# Designing a minibinder for a Pseudocercospora RNase III domain

The target is an RNase III domain-containing protein from the fungus Pseudocercospora, and the sequence used here may cover just one domain. The binding site is a mostly helical surface with adjoining loops near the end of the chain. Every structure and outcome here comes from computation, not from measurement.

Target: MASRLENAKTFIEHLTGHKFTNSNLLIEALDTTGQRARESNRRLALLGDKLMVHIIADGWYASNAPLVRGQTLLERICGNDNLATVGFNIGLDAHVVVHPGQRGAVSRKTMATTVEAVVGAIYVDSGKDIETVKDAMVCIGLNPSGV

Starting design, a 68-residue minibinder: MITPEQFAKARERGAALAEFPAVPEEVREMLRRLLSSGELDALTPQEAYDRMHSEIGAAYERVRRAQQ

The binder's helix 1 and the following loop lie against the target's N7 to G17, while helix 3 reaches the target's F88 to D93 and V138 to G141. Each variant changes the binder and is compared with the parent sequence, the best design so far.

## Helix 1 and the loop after it

A16G removes a methyl group from helix 1 that rests against the target's H14. Is predicted binding stronger or weaker?

Result: Much weaker. The glycine only grazes H14. Besides losing that packing, glycine favors helices less than alanine does, which may add to the cost.

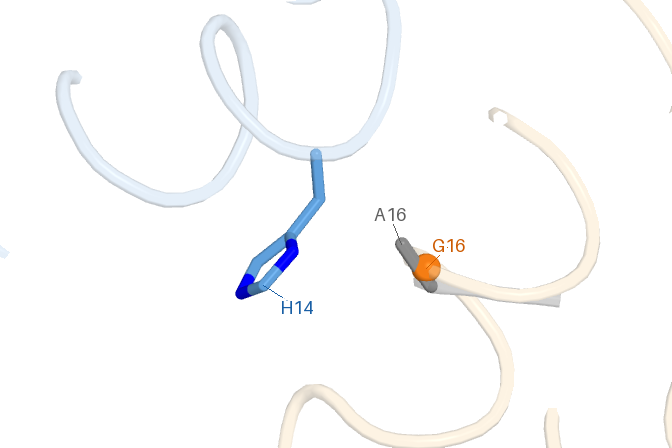
A16G beside the target's H14, with the old side chain in gray, the new in orange and target residues in blue. Throughout, dashed lines are the polar contacts of just the one model drawn; the text follows the consensus of the predictions, so the two can differ.

L17D replaces a helix 1 leucine that packs against the target's F11, H14 and L15. True or false: predicted binding changes very little.

Result: False; it deteriorates. The aspartate hardly reaches H14 and L15, and the binder's F20 loses the target's N7. A short, charged side chain probably suits this largely nonpolar patch poorly.

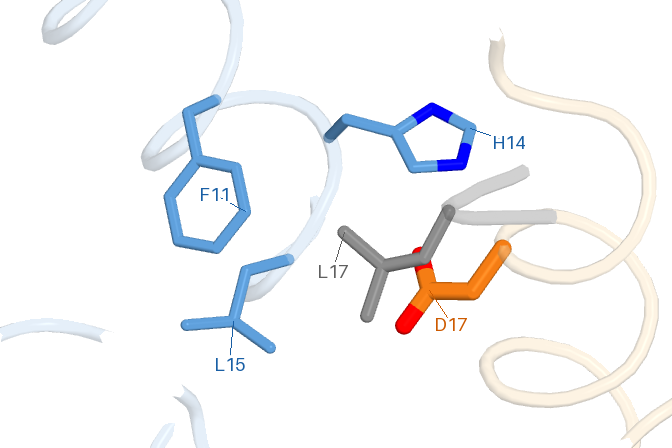
L17D with the target's F11, H14 and L15.

F20N alters a loop residue that lies against the target's N7, T10, F11 and H14. Would it improve on the parent sequence?

Result: No, it is a large predicted setback. The asparagine hydrogen-bonds to H14 and the backbone of T10, while the binder's A22 and V23 pick up N7 and F11. In this variant, those gains apparently fail to repay the loss of the ring's packing.

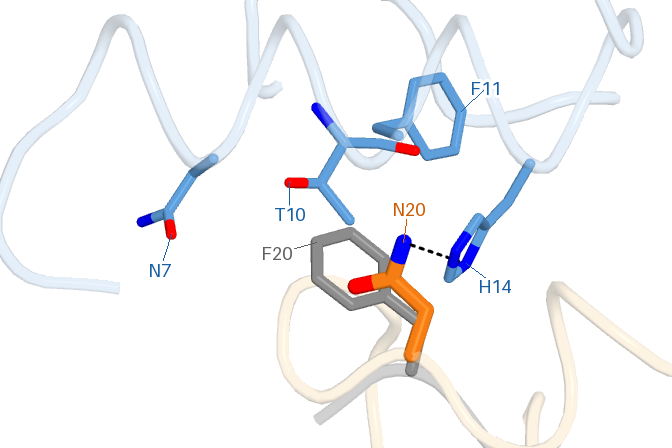
F20N with the target's N7, T10, F11 and H14.

## Helix 3 and its partners

H53F replaces a helix 3 histidine that touches the target's G141 and hydrogen-bonds to the backbone of C139. Does modelled binding get stronger or weaker?

Result: Stronger, and H53F joins the parent sequence. The phenylalanine packs against the target's I90, C139, I140 and G141. Covering this hydrophobic patch seems to outweigh losing the hydrogen bond, along with the contacts of the binder's R13 and F20 with H14 and N7, respectively.

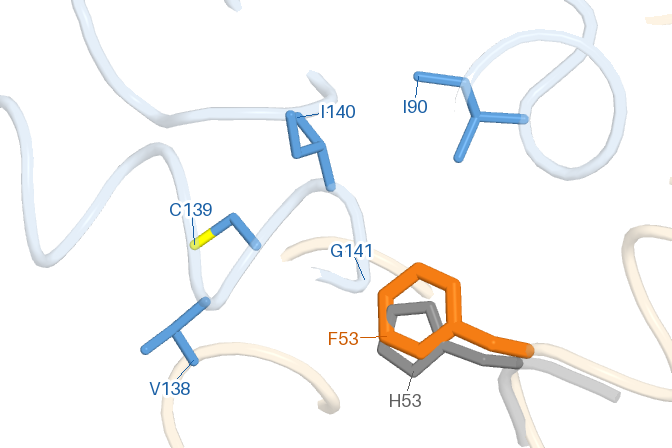
H53F with the target's I90 and V138 to G141.

Q6S+Y60Q changes a helix 1 glutamine touching the target's V138 and a helix 3 tyrosine lying on its I90 and G91. True or false: the pair makes little difference to predicted binding.

Result: False; binding worsens. Both new residues keep those partners, and Q60 adds a hydrogen bond to the I90 backbone. However, the binder's F53 loses I90, K9 loses C139, and G57 loses its backbone hydrogen bond with N89. Removing the ring may loosen helix 3, though either change could be responsible.

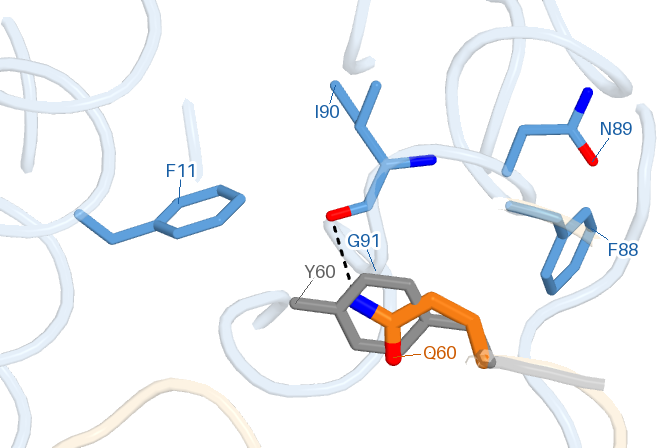
Y60Q with the target's F11 and F88 to G91.

Y60K puts lysine in place of that same tyrosine on the target's I90 and G91. Would this make a better parent sequence?

Result: No, the prediction is far worse. The lysine only brushes the target's F88 and G91, and the binder's K9 and L17 also lose packing. A flexible, charged chain is probably a poor substitute for the broad face of a ring.

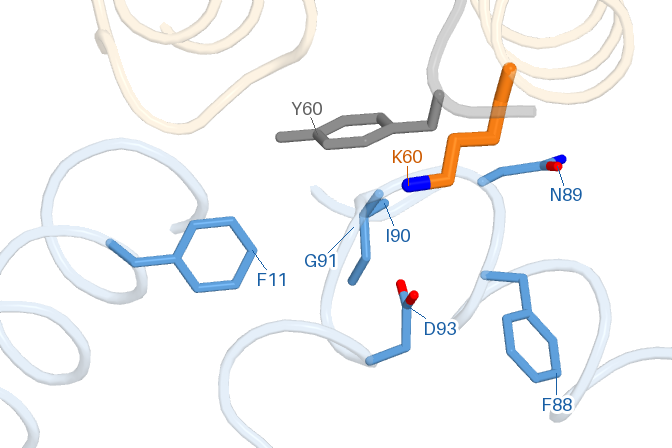
Y60K with the target's F11, F88 to G91 and D93.

A22L+F53P changes a loop alanine that just reaches the target's N7, plus the phenylalanine covering its I90 and C139 to G141. Should we expect stronger or weaker binding?

Result: Much weaker in the model. L22 settles against N7, but P53 leaves the hydrophobic patch and merely skims the target's N89. Proline tends to disrupt helices, making it the likelier culprit, although the pair does not separate the effects.

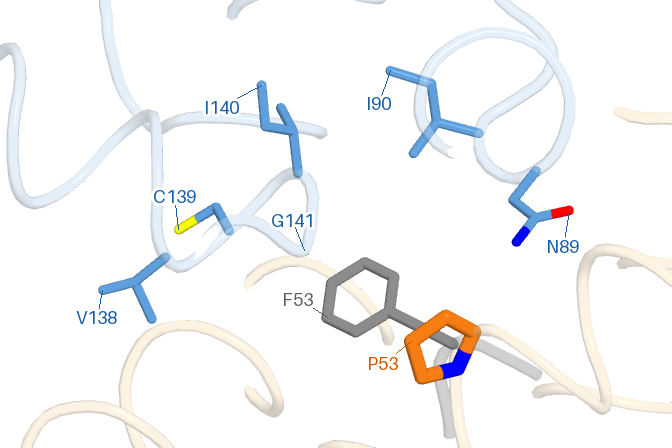
F53P with the target's N89, I90 and V138 to G141.

## The loop and the helices on either side

A22F enlarges the loop alanine that sits at the edge of contact with the target's N7. True or false: computed binding stays about the same.

Result: False; it falls sharply. The binder shifts, F22 finds no steady partner, and the binder's G57 loses its hydrogen bond with the target's N89. The loop in this parent sequence may have trouble accommodating extra bulk.

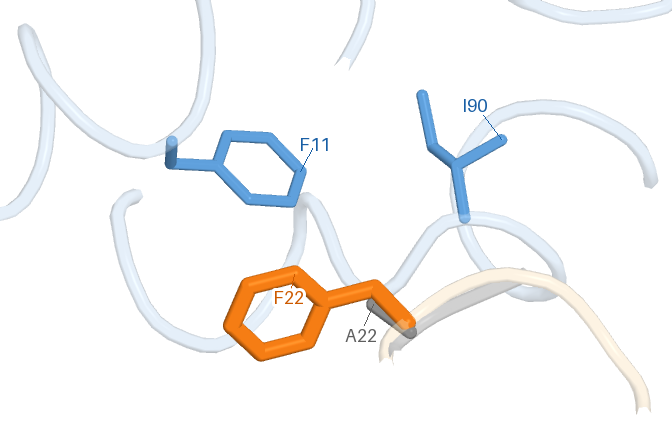
A22F with the target's F11 and I90, the old binder laid onto the new pose.

R13E+F53M changes the phenylalanine on the target's I90 and C139 to G141, together with a helix 1 arginine. That arginine hydrogen-bonds to the target's H14 backbone and packs against its L15 to G17 and C139. Is the variant an improvement?

Result: No, it is a major predicted setback, with no reliable placement of the binder. A negative charge may sit badly near backbone carbonyls, and methionine lacks the flat ring, but neither change can be blamed alone.

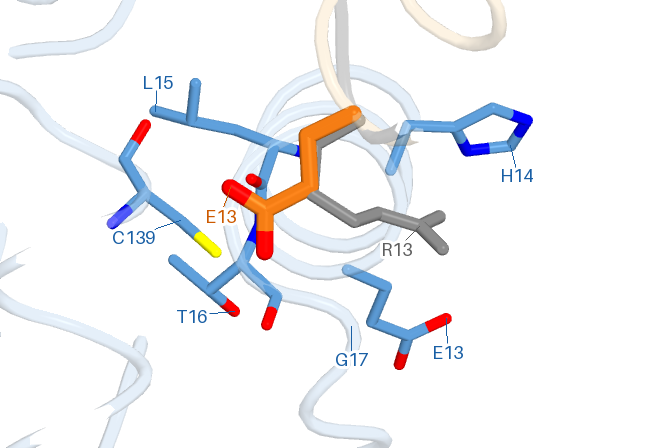
R13E with the target's E13 to G17 and C139, the variant laid onto the earlier design's pose.

K9Y+F20K replaces a helix 1 lysine that forms a salt bridge with the target's D135 and touches C139, plus the loop phenylalanine on its T10, F11 and H14. Is the predicted binding stronger or weaker?

Result: Far weaker. The pose shifts, leaving Y9 scarcely touching D135 and K20 scarcely touching H14. Losing a charge pair and the ring's packing together is a plausible cause.

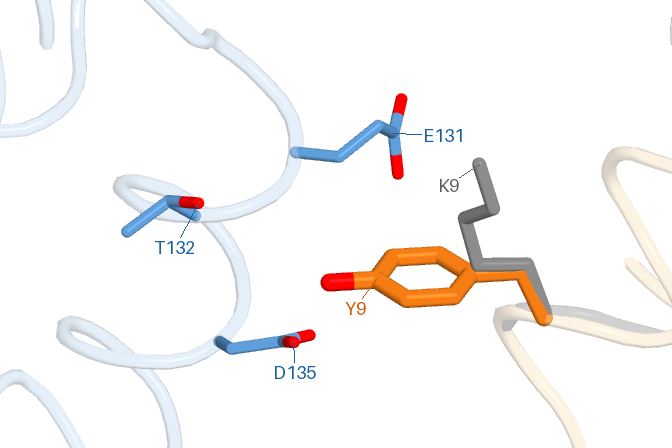
K9Y with the target's E131, T132 and D135, the old binder laid onto the new pose.

R13Q+I56V changes the arginine bonded to the target's H14 backbone and a helix 3 isoleucine that grazes its N89 and I90. True or false: predicted binding hardly moves.

Result: True, and the parent sequence stays. Q13 hydrogen-bonds to the backbones of the target's E13 and H14 and keeps most of the packing, while V56 barely reaches N89. This suggests that position 13 can manage without a positive charge if it still donates hydrogen bonds.

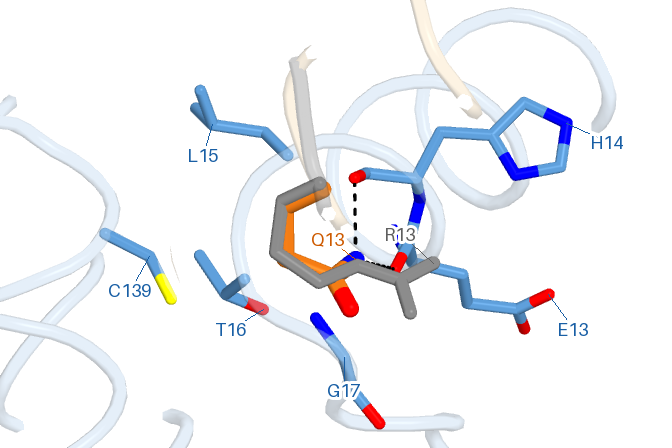
R13Q with the target's E13 to G17 and C139.

L17E+F53L changes the leucine on the target's F11, H14 and L15 and the phenylalanine on its I90 and C139 to G141. Would it be a step forward?

Result: No, it is predicted to be a long step back, and the model cannot place the binder with confidence. As with L17D, an acid meets a largely nonpolar patch, and losing the ring at 53 may compound the problem.

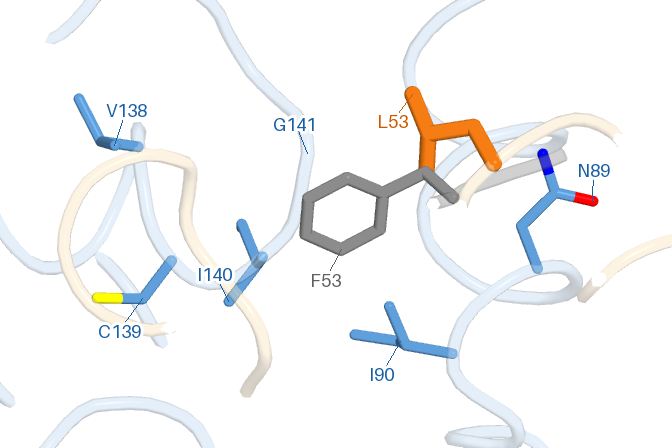
F53L with the target's N89, I90 and V138 to G141, the variant laid onto the earlier design's pose.

Q6Y+Y60E replaces the glutamine on the target's V138 and the tyrosine on its I90 and G91. Does the model favor stronger or weaker binding?

Result: Much weaker. The binder adopts a different pose, with Y6 against the target's N64 and E60 in a salt bridge with its R69. These contacts probably reflect a lost fit at the original site, and a new salt bridge alone is no sign of progress.

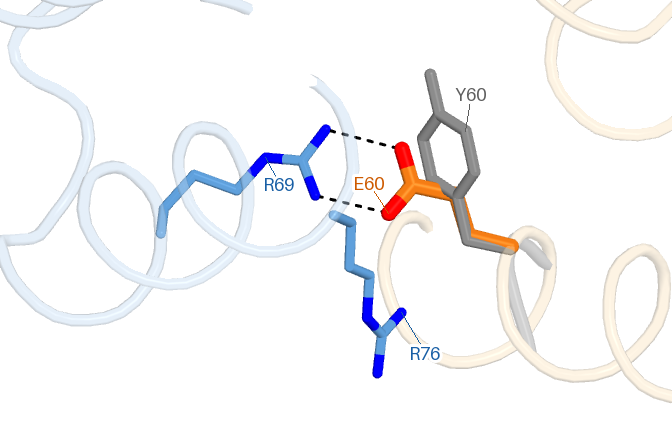
Y60E with the target's R69 and R76, the old binder laid onto the new pose.

## Across the binding face

Y49W replaces a helix 3 tyrosine that packs against the target's V138 and G141 and hydrogen-bonds to the backbones of V138 and L142. True or false: the effect on predicted binding is negligible.

Result: False; binding improves, and Y49W is carried forward. The tryptophan keeps the hydrogen bond to V138 and lies along the target's G141, L142 and N143. Its larger ring probably helps by covering more of this loop while still offering a hydrogen-bond donor.

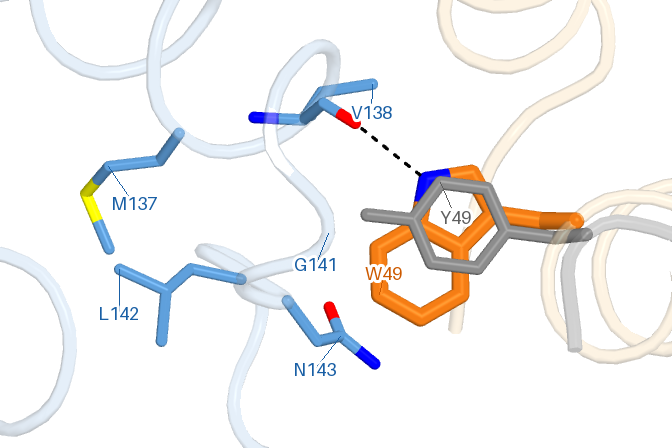
Y49W with the target's M137, V138 and G141 to N143.

A22V puts a branched side chain at a loop position that now has no steady target contact. Would it improve the design?

Result: No, the predicted setback is large. The valine finds no steady partner either, yet the pose shifts, and the binder's W49 and F53 lose the target's N143 and I90. Direct contacts at 22 do not explain this; the loop's shape may be disturbed.

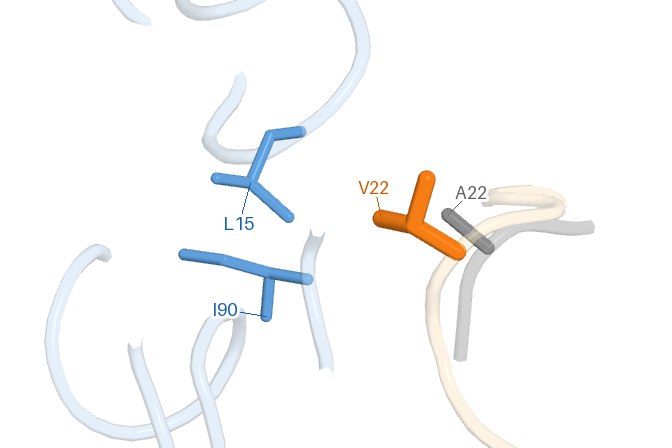
A22V with the target's L15 and I90, the old binder laid onto the new pose.

F53L, now by itself, replaces the ring spanning the target's I90 and C139 to G141. Is computed binding stronger or weaker?

Result: Weaker. Of those partners, the leucine keeps only G141, and contacts gained elsewhere do not compensate. Being hydrophobic is apparently not enough here without the reach and shape of the ring.

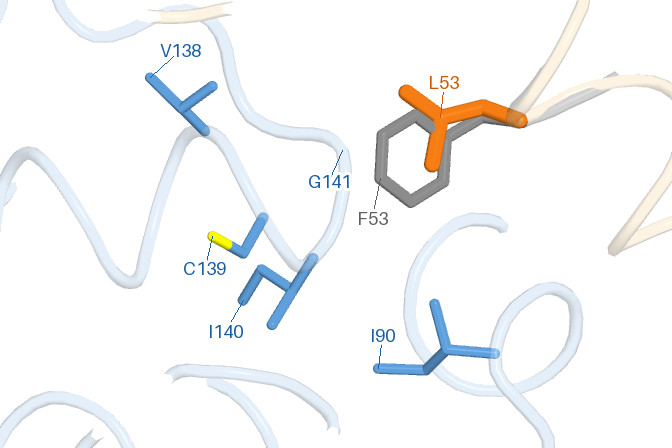
F53L with the target's I90 and V138 to G141.

F20S+I56M changes the loop phenylalanine on the target's T10, F11 and H14 and the isoleucine that grazes its N89 and I90. True or false: predicted binding is left nearly unchanged.

Result: False; it improves, and both changes enter the parent sequence. S20 hydrogen-bonds to H14, and M56 packs against I90. The binder's A22 now meets F11, which L17 and V23 relinquish, and Y60 bonds to the I90 backbone. Serine may let the loop resettle while methionine extends the hydrophobic contact, but their separate contributions are unknown.

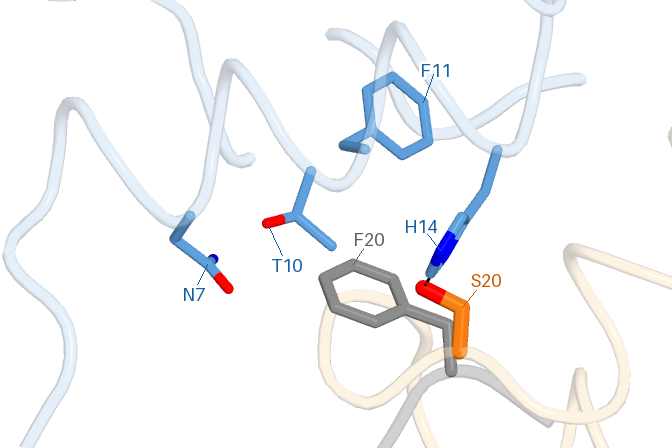
F20S with the target's N7, T10, F11 and H14.

Q6R+V23E adds charges in place of the glutamine on the target's V138 and a loop valine that just brushes its F11. Would this variant be a better choice?

Result: No, it is predicted to be far worse, and no trustworthy pose emerges. Charges beside these nonpolar residues may be unfavorable, but there are no dependable contacts to confirm it.

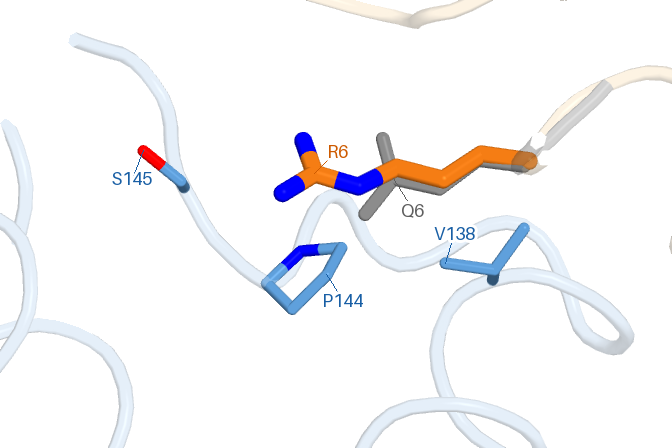
Q6R with the target's V138, P144 and S145, the variant laid onto the earlier design's pose.

A22F returns in a parent sequence where the alanine packs against the target's T10 and F11. Is predicted binding stronger or weaker?

Result: Neither; it is about equal, so the parent sequence stays. F22 keeps those partners and adds the target's N7, while the binder's G57 loses its hydrogen bond with N89. The same change was very costly earlier, so the intervening changes, perhaps the nearby F20S, seem to have made room for it.

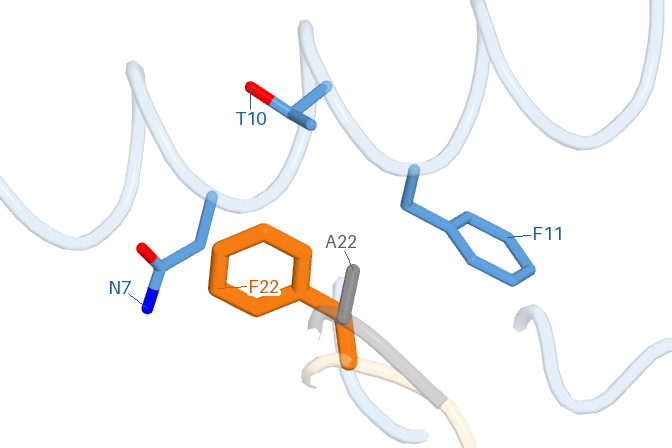
A22F with the target's N7, T10 and F11.

## What the target wants from a binder

The best design carries F20S+Y49W+F53 in place of H53+I56M, that is, the changes H53F, Y49W and the pair F20S+I56M. It is predicted to bind far better than the starting design, with a confidently modelled interface.

Final design: MITPEQFAKARERGAALAESPAVPEEVREMLRRLLSSGELDALTPQEAWDRMFSEMGAAYERVRRAQQ

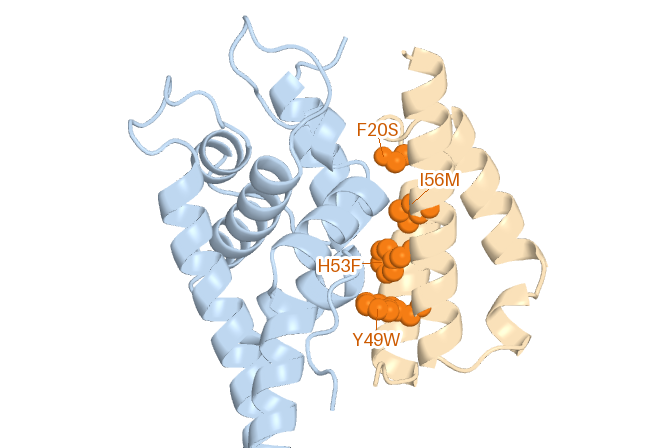
The final complex, with the target in pale blue, the binder in pale orange and side chains that differ from the start as orange spheres.

The predictions favor aromatic side chains along helix 3: phenylalanine at 53 over the target's I90 and C139 to G141, tryptophan at 49 along its G141 to N143, and tyrosine at 60 on its I90 and G91. The binder's M56 adds packing against I90, and its R64 forms a salt bridge with D93, though that residue is never varied.

On helix 1, they favor alanine at 16 and leucine at 17 against the target's H14 and L15, and a long hydrogen-bond donor at 13 facing the target's backbone. The binder's Q6 on V138 and K9 paired with D135 look worth keeping, although they are changed only in pairs.

The loop depends on context. Serine at 20 is favored together with M56, whereas asparagine fares badly in the starting design. Alanine is the safest choice at 22, where larger residues bring no predicted gain.

The predictions argue against glycine at 16, acids at 17, lysine at 60 and giving up the ring at 53. They also warn against trading broad packing for a hydrogen bond or salt bridge without checking that the rest of the interface holds.